Researcher: The site on this target, a nitroreductase family deazaflavin-dependent oxidoreductase from Actinocatenispora, poses a mixed chemical problem. Exposed aromatic rings and prolines invite greasy contacts, yet serines, backbone groups and charges of both signs lie among them. A binder has to cover the first without burying the second unsatisfied.
Target sequence: MLTDLAHGDLATAPYVFLTTHGRGEGRSQTVELWFAAYHDTVYLLSSSGDRPEWVRNIARDPDAELRIGRYTRSGKGRIIDDPDEANRARRLVACKYAPHAPSGWGSECLAVAVDLS
Starting binder, a 77-residue minibinder: MKPKYVELRYQVLRVGKSPYASLWLKKSPDPDDKNYTRRLVKLDSDEEGAKEEAREVAERYIRENGLKVEIREMPEQ

Co-folded model of the target and the binder:
């Protein structure tokens, strides 16, 4: 259940493995990222705006795969344009990783969502 | 007796204009293993230099502590 992502062992998992697709055959990239789950959505942040390849890939091709622990899901990625949703994403990810990040990390990040299934 | 580690990971994190290197030692490649301590080092470099500086910081840490570990760059977050 996707609500299990928000409330179970998957919600406390330290990383997601996100697979995104670049242009051309064989250009897929898998990266290990901090994340937070919210209902059927996984939130991700970039402190470098759209410069990381995974962000640019999502902007061009929203198809993505997520692995969290032993679970793999497909989803559709998007750059978050609604200010309230973007602020939620920033708060959820920053709160989850506060013990490991510099003070203030997250508040100026580009927010990205992956809507599962 | 020295702790045994398998790799040192490093990553650039940014708060506004300020880049940091986050370094951590892993006893296992298992991403779900939370048994580690992070170190944060503020970097002097600008946007283009931060990844190179972060690696230099990681390599210096390995040398200064006599570690025999694999070094791994993690994607920027």
């Amino acid at each position: 259940m996707l609500t299990d992502l928000a409330h179970g062992d998957l919600a406390t998992a330290p990383y997601v493995f996100l697979t995104t697709h670049g242009r051309g055959e064989g250009r897929s990239q898998t990266v290990e990222l901090w994340f937070a789950a919210y209902h059927d959505t996984v939130y991700l942040l970039s402190s470098s705006g759209d410069r990381p390849e995974w962000v640019r890939n999502i902007a061009r091709d929203p198809d993505a795969e997520l692995r969290i622990g032993r679970y793999t899901r497909s989803g559709k990625g998007r750059i978050i344009d609604d200010p309230d949703e973007a602020n939620r994403a920033r708060r959820l990810v920053a709160c989850k990783y506060a013990p490991h990040a510099p003070s203030g990390w997250g508040s100026e990040c580009l927010a990205v969502a992956v809507d599962l299934s | 007796m020295k702790p045994k580690y398998v790799e040192l990971r490093y990553q650039v994190l940014r708060v506004g204009k300020s880049p940091y290197a986050s370094l951590w030692l892993k006893k296992s490649p298992d991403p779900d293993d939370k048994n580690y301590t992070r170190r944060l080092v503020k970097l002097d470099s600008d946007e283009e230099g931060a990844k190179e500086e972060a690696r230099e910081v990681a390599e210096r840490y390995i040398r200064e502590n006599g570690l025999k570990v694999e070094i791994r760059e993690m994607p920027e977050q």

Modeller: The structures are computed, and the binding changes are a model's judgement of predicted interfaces; nothing here is measured. In the starting model, the binder's Leu13 and Val15 pack around the target's Pro102 and Trp105. Its Arg9 pairs with the target's Glu32, and its Glu47 with the target's Arg51. At the tail, the binder's Gln77 hydrogen-bonds to the backbone of the target's Trp34 and Leu45.

Researcher: Does Ser22 to Asn, on strand 2, strengthen how the binder holds onto the target?

Modeller: Ser22 has no steady target contact. Yes, the replacement is predicted to strengthen binding, and this variant becomes the incumbent. Asn22 hydrogen-bonds to the backbone of the target's His100, probably because its longer amide side chain can reach a polar group that serine leaves alone.

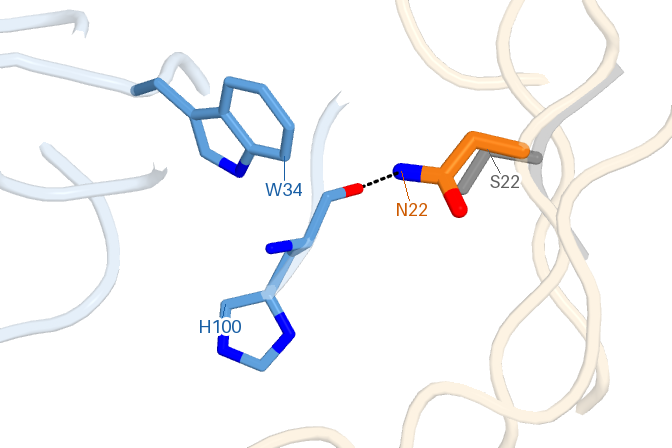
Close-up of Ser22 to Asn, with the old side chain gray, the new one orange, and the target's Trp34 and His100 blue. Here and below, any dashes link polar atoms that lie close in one sampled model; the text goes by what most predictions agree on, which may be fewer bonds.

Researcher: Does Glu76 to Asp, in the C-terminal loop, improve complementarity at the interface?

Modeller: Glu76 hydrogen-bonds to and packs against the target's Ser48. No, predicted binding is unchanged, and the incumbent stays. Asp76 keeps both contacts, which fits an acid replacing an acid, one carbon shorter.

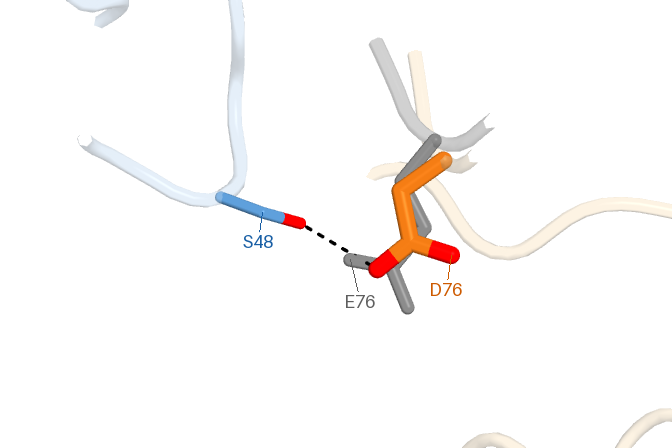
Close-up of Glu76 to Asp beside the target's Ser48.

Researcher: Relative to the incumbent, would Arg38 to Tyr, Leu40 to Asn and Pro75 to Ala together raise or lower binding?

Modeller: In the incumbent, Arg38 on strand 3 has no steady contact, Leu40 on the same strand packs on the target's Pro102, and Pro75 in the tail loop packs on its Val31 and Leu33. Raise it, most likely, and by a large predicted margin; this is the new incumbent. Tyr38 hydrogen-bonds to the backbone of the target's Pro99 and packs on Pro99 and His100. Asn40 keeps Pro102 and adds a hydrogen bond to the backbone of His100, while Ala75 keeps only Val31. The new polar contacts are a likely source of the gain, but the three replacements can't be separated.

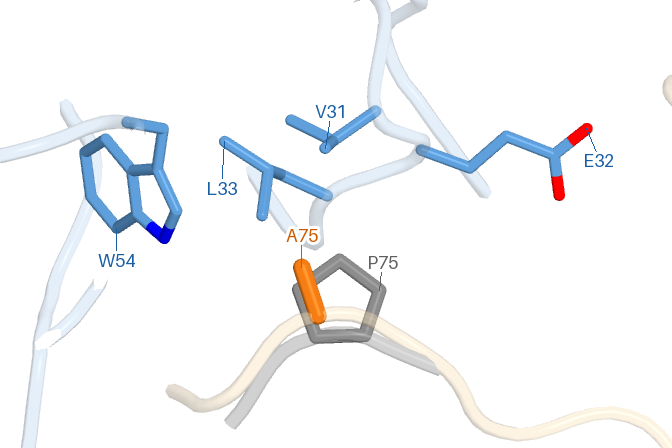
Close-up of Pro75 to Ala, with the target's Val31, Glu32, Leu33 and Trp54.

Researcher: Does Arg9 to Lys, on strand 1, compromise recognition of the target?

Modeller: Arg9 forms a salt bridge with the target's Glu32. No, recognition is predicted to be unaffected, so the incumbent stays. Lys9 keeps the salt bridge, suggesting that positive charge matters more here than the exact side chain.

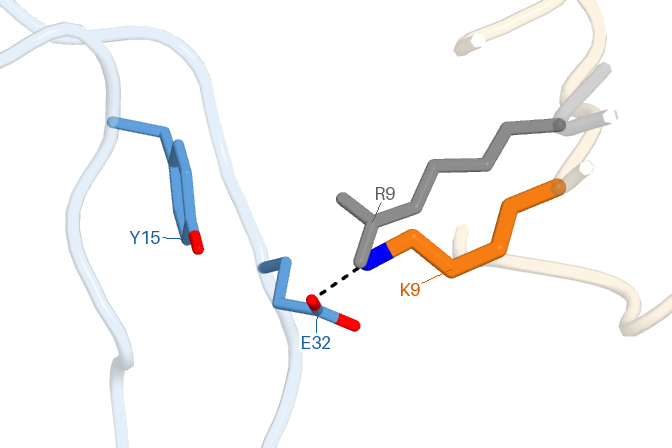
Close-up of Arg9 to Lys, with the target's Tyr15 and Glu32.

Researcher: I'm deciding whether to order the variant with Leu13 to Val, Asn22 to Leu and Lys34 to Phe. Does it bind better or worse than the incumbent?

Modeller: Leu13 packs on the target's Trp34, Pro102 and Trp105; Asn22 holds the backbone of its His100; Lys34, in a loop, packs on its Thr12 and Pro14. Worse: predicted binding drops sharply, and the incumbent stays. Val13 loses Trp34, Leu22 packs on Trp34 but gives up the hydrogen bond, and Phe34 packs on the target's Ala13 and Pro14. A smaller side chain at 13 and a nonpolar one at 22 could both cost binding, though their shares are unknown.

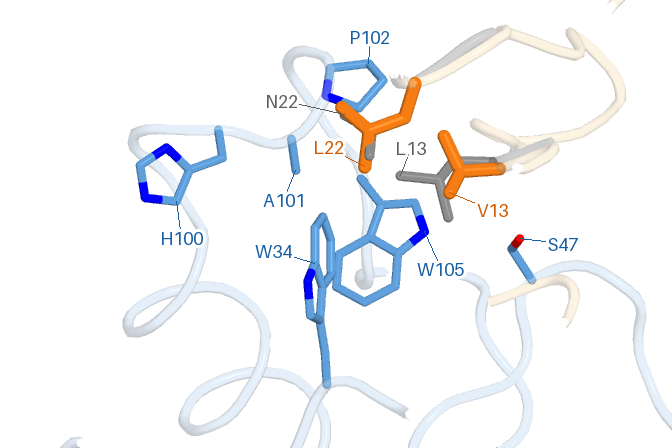
Close-up of Leu13 to Val and Asn22 to Leu, with the target's Trp34, Ser47, His100, Ala101, Pro102 and Trp105.

Researcher: How does binding shift, if at all, with Met74 to Leu, near the C-terminus?

Modeller: Met74 packs on the target's Glu32. Binding isn't predicted to shift, and the incumbent stays. Leu74 makes the same contact, as one might expect from another nonpolar side chain of similar size.

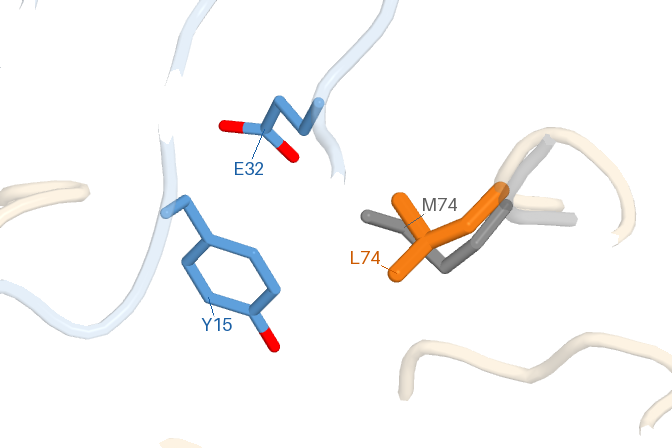
Close-up of Met74 to Leu, with the target's Tyr15 and Glu32.

Researcher: Does Asn35 to Ser, in the loop before strand 3, strengthen the binder's hold?

Modeller: Asn35 has no steady contact with the target. No, predicted binding stays roughly where it was, as does the incumbent. Ser35 makes no steady contact either. The model also loses hydrogen bonds from the binder's Tyr36 and Tyr38, so the contacts don't fully explain the level result.

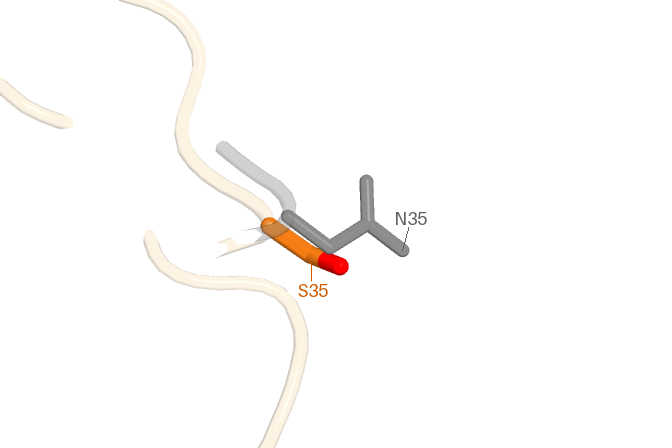
Close-up of Asn35 to Ser, where no target residue is close enough to be drawn.

Researcher: Does pairing Val15 to Ser with Met74 to Tyr improve complementarity?

Modeller: Val15, on strand 1, packs on the target's Pro102, Gly104 and Trp105, and Met74 packs on its Glu32. No, binding is predicted to worsen greatly; the incumbent stays. Neither new side chain has a reliable modelled position, so no new contacts can be read. Serine is smaller and more polar than valine, a plausible handicap against Pro102 and Trp105, but Tyr74 may share the blame.

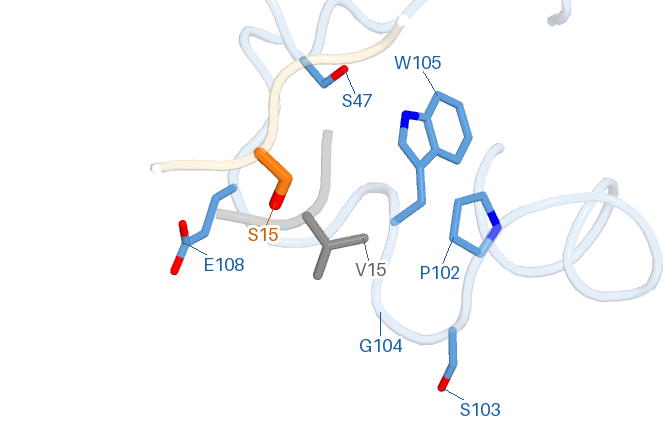
Close-up of Val15 to Ser, laid onto the earlier design's pose, with the target's Ser47, Pro102, Ser103, Gly104, Trp105 and Glu108.

Researcher: Would Glu47 to Asp, on the helix, be expected to raise or lower binding relative to the incumbent?

Modeller: Glu47 packs on the target's Arg51 and forms a salt bridge with it. Neither; the variant would likely leave binding unchanged, and the incumbent stays. Asp47 loses the packing but keeps the salt bridge, consistent with its retained negative charge.

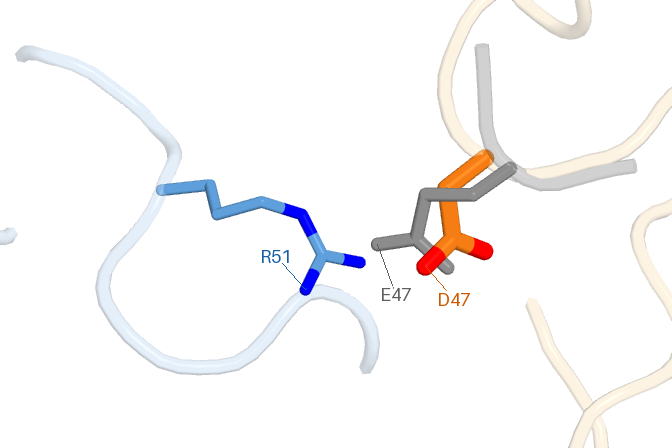
Close-up of Glu47 to Asp beside the target's Arg51.

Researcher: Does Pro31 to Trp, in the loop after strand 2, compromise recognition?

Modeller: Pro31 packs on the target's Phe17. No, recognition is predicted to be unaffected, and the incumbent stays. Trp31 finds no steady contact despite its large aromatic ring, so the Phe17 contact seems to contribute little.

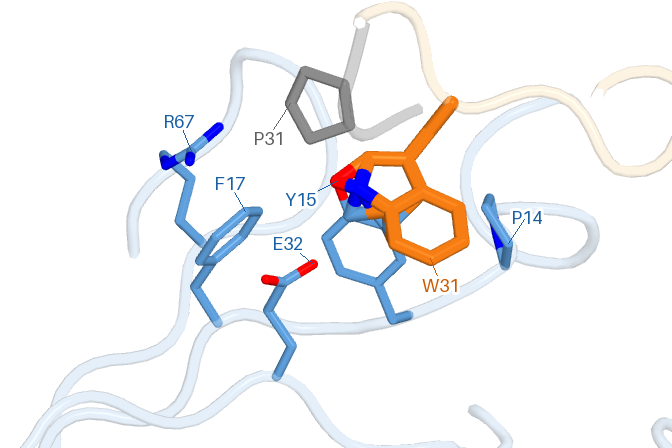
Close-up of Pro31 to Trp, with the target's Pro14, Tyr15, Phe17, Glu32 and Arg67.

Researcher: Suppose I order Arg9 to His, Leu13 to Trp and Tyr38 to Arg in one variant. Better or worse than the incumbent?

Modeller: Arg9 pairs with the target's Glu32, Leu13 packs on its Trp34, Pro102 and Trp105, and Tyr38 holds the Pro99 backbone while packing on Pro99 and His100. Worse, with a large predicted drop; the incumbent stays. His9 has no steady contact, Trp13 keeps its neighbours and adds the target's Ala101, and Arg38 packs only on Trp34. Losing the salt bridge and the Tyr38 hydrogen bond probably hurts, though the model can't say which replacement matters most.

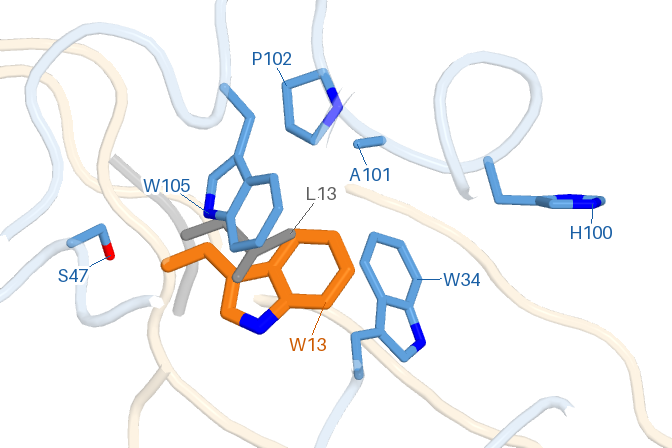
Close-up of Leu13 to Trp, with the target's Trp34, Ser47, His100, Ala101, Pro102 and Trp105.

Researcher: How does binding shift with Trp24 to Gln, on strand 2?

Modeller: Trp24 packs on the target's Tyr15 and Trp34. The predicted shift is upward, and this variant becomes the incumbent. Gln24 trades that packing for a hydrogen bond to Tyr15. A polar partner for the tyrosine may be worth more than another aromatic ring, although contacts from the binder's Tyr36 and Tyr38 rearrange too.

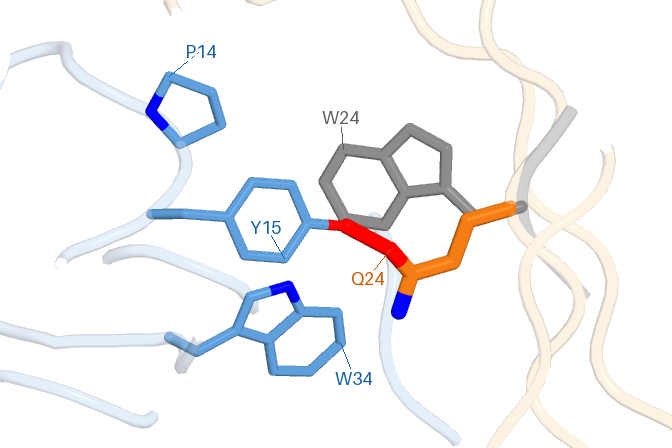
Close-up of Trp24 to Gln, with the target's Pro14, Tyr15 and Trp34.

Researcher: Back on the helix, does Glu47 to Gln strengthen the hold on the target?

Modeller: Glu47 still packs on and pairs with the target's Arg51. No, predicted binding stays about level, and so does the incumbent. Gln47, with no charge, makes no steady contact. The salt bridge therefore appears to add little.

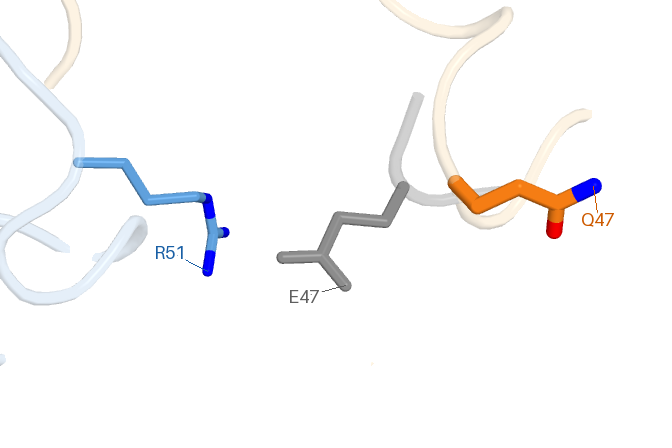
Close-up of Glu47 to Gln beside the target's Arg51.

Researcher: Do Gln11 to Arg, Asn22 to Lys and Asp32 to Trp together improve complementarity?

Modeller: Gln11, on strand 1, only grazes the target's Trp34. Asn22 packs on Trp34 and hydrogen-bonds to the His100 backbone, while Asp32, in a loop, pairs with the target's Arg67 and packs on its Gly69. No, binding is predicted to worsen, and the incumbent stays. Arg11 gains a hydrogen bond to the backbone of Glu32, Lys22 keeps only Trp34, and Trp32 packs on Arg67 and Gly69 without a salt bridge. The lost polar contacts at 22 and 32 may outweigh the gain at 11, but the blame can't be divided.

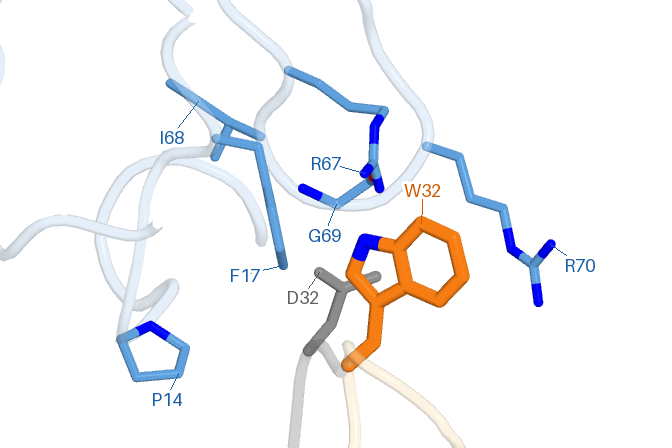
Close-up of Asp32 to Trp, with the target's Pro14, Phe17, Arg67, Ile68, Gly69 and Arg70.

Researcher: Would Val12 to Asn with Gly16 to Lys raise or lower binding relative to the incumbent?

Modeller: Val12, on strand 1, has slight contact with the target's Ser47, and Gly16, in the following turn, has slight contact with its Glu108. Lower it, most likely, and by a lot; the incumbent stays. Neither new side chain is placed reliably, so the contacts don't explain the drop. Lysine is far bulkier than glycine, which may be part of it.

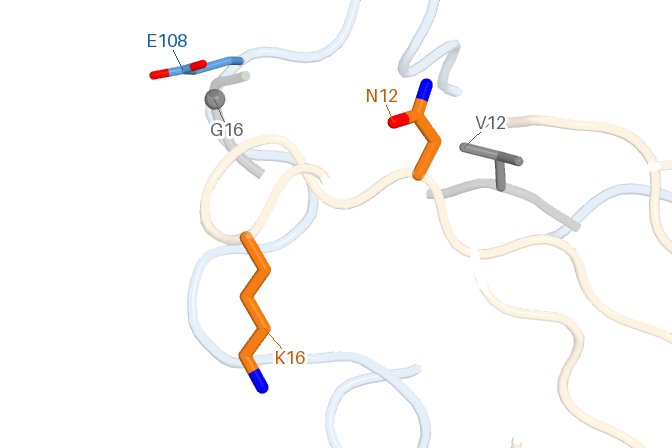
Close-up of Val12 to Asn and Gly16 to Lys, with the target's Glu108.

Researcher: Does Glu76 to Lys compromise recognition?

Modeller: In this incumbent, Glu76 hydrogen-bonds to the target's Ser48, packs on its Pro52, and makes a backbone hydrogen bond to its Trp54. Yes, recognition is predicted to be badly compromised, and the incumbent stays. Lys76 has only a fleeting contact with the target's Val31, and nearby contacts from the binder's Arg72 and Gln77 are lost. Reversing the charge is the likely trouble, since aspartate was tolerated here.

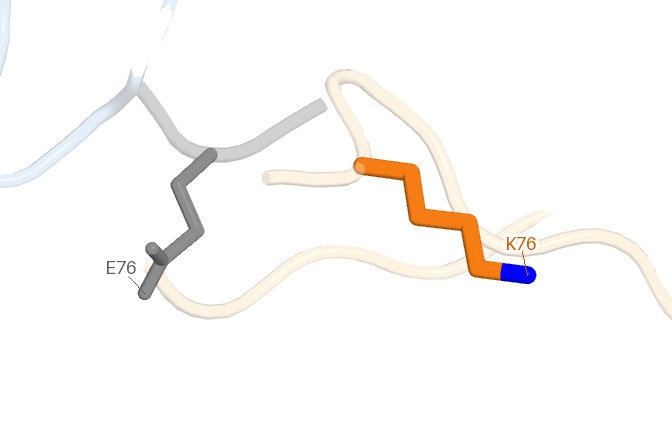
Close-up of Glu76 to Lys, with the old binder laid onto the new pose and no target residue close enough to be drawn.

Researcher: If I order Lys34 to Pro with Tyr38 to Thr, does the variant bind better or worse than the incumbent?

Modeller: Lys34 packs on the target's Thr12, and Tyr38 on its Trp34 and His100. Better; binding is predicted to improve, and this is the new incumbent. Pro34 lies only lightly against Thr12 and Pro14. Thr38 hydrogen-bonds to both the backbone and side chain of His100 and still packs on it. A small polar side chain seems to suit His100, though Pro34 may also contribute.

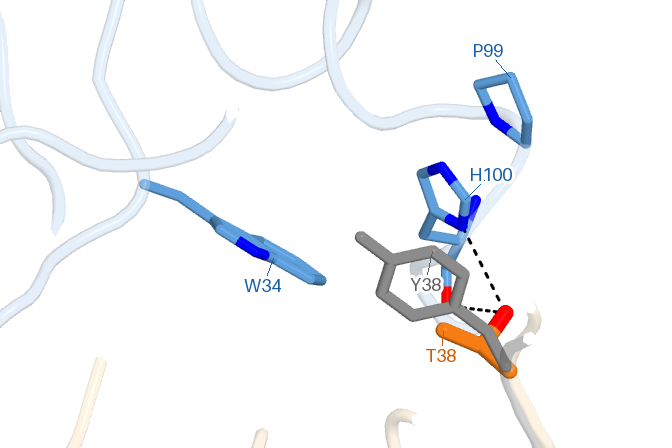
Close-up of Tyr38 to Thr, with the target's Trp34, Pro99 and His100.

Researcher: How does binding shift, if at all, with Arg14 to Met, on strand 1?

Modeller: Arg14 packs on the target's Ser47, bonds to it through its backbone, and hydrogen-bonds to Ser48, but sits near the like-charged Arg51. No shift is predicted, and the incumbent stays. Met14 keeps the Ser47 contacts and loses the Ser48 bond. Relief from the repulsion may offset that loss.

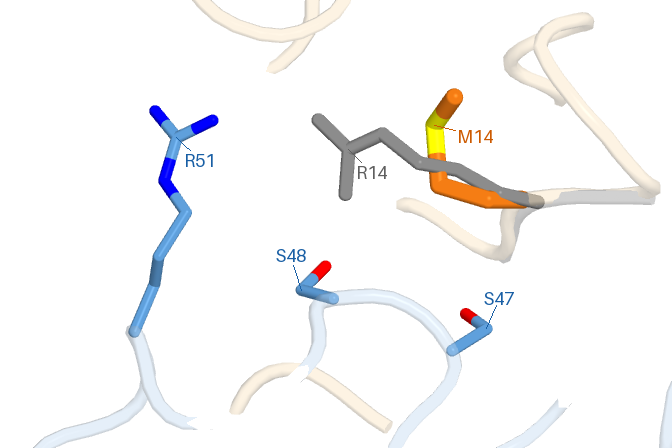
Close-up of Arg14 to Met, with the target's Ser47, Ser48 and Arg51.

Researcher: Does Glu76 to Asp strengthen the hold in this newer incumbent?

Modeller: Glu76 has the same Ser48, Pro52 and Trp54 contacts as before the lysine replacement. No, predicted binding again stays roughly level, and the incumbent stands. Asp76 keeps the backbone bond to Trp54 but loses the other two contacts, so retaining the negative charge may be enough.

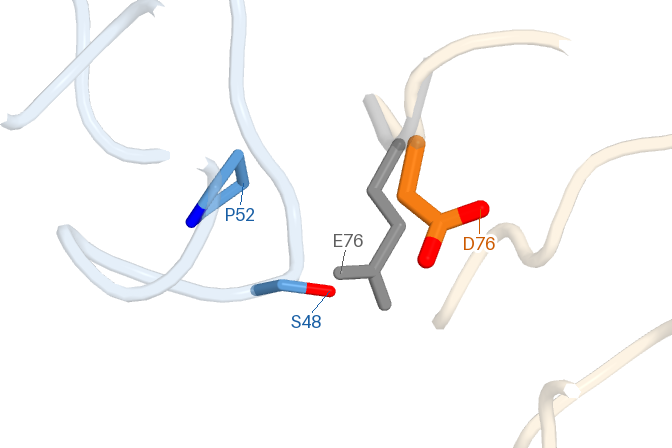
Close-up of Glu76 to Asp in the later design, with the target's Ser48 and Pro52.

Researcher: Which design finishes best?

Modeller: The variant with Pro34 and Thr38, which also carries Asn22, Gln24, Asn40 and Ala75. It is predicted to bind far better than the start, though whether it binds in reality is unknown.
Final binder: MKPKYVELRYQVLRVGKSPYANLQLKKSPDPDDPNYTTRNVKLDSDEEGAKEEAREVAERYIRENGLKVEIREMAEQ

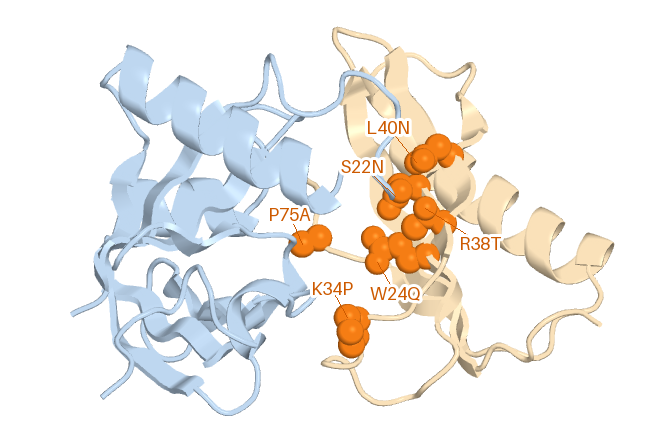
The whole final complex, with the target pale blue, the binder pale orange, and side chains that differ from the start as orange spheres.

Researcher: So what does this target want from a binder?

Modeller: The predictions favor a greasy centre with a polar rim. Leu13 and Val15 cover the target's Pro102 and Trp105; the variants that changed them did much worse, always alongside other replacements. Around His100, they favor side chains that can hydrogen-bond: Asn22, which helped on its own, plus Asn40 and Thr38, whose gains came in combinations. Gln24 suits Tyr15 better than tryptophan does.

Researcher: And the charges?

Modeller: Position 9 accepts arginine or lysine opposite Glu32. Position 76 should stay acidic, since lysine alone is predicted to do great harm. Asp32 pairs with Arg67 and is best kept, though its replacement was never tested alone. Gln77 makes many contacts and was never varied, so keeping it is simply prudent. Positions 14, 31, 35, 47 and 74 tolerate the single replacements tried. What to avoid is a positive charge at 76, casual changes to the 12 to 16 stretch beyond that tolerated at 14, and the assumption that a bigger aromatic ring or an extra salt bridge must help.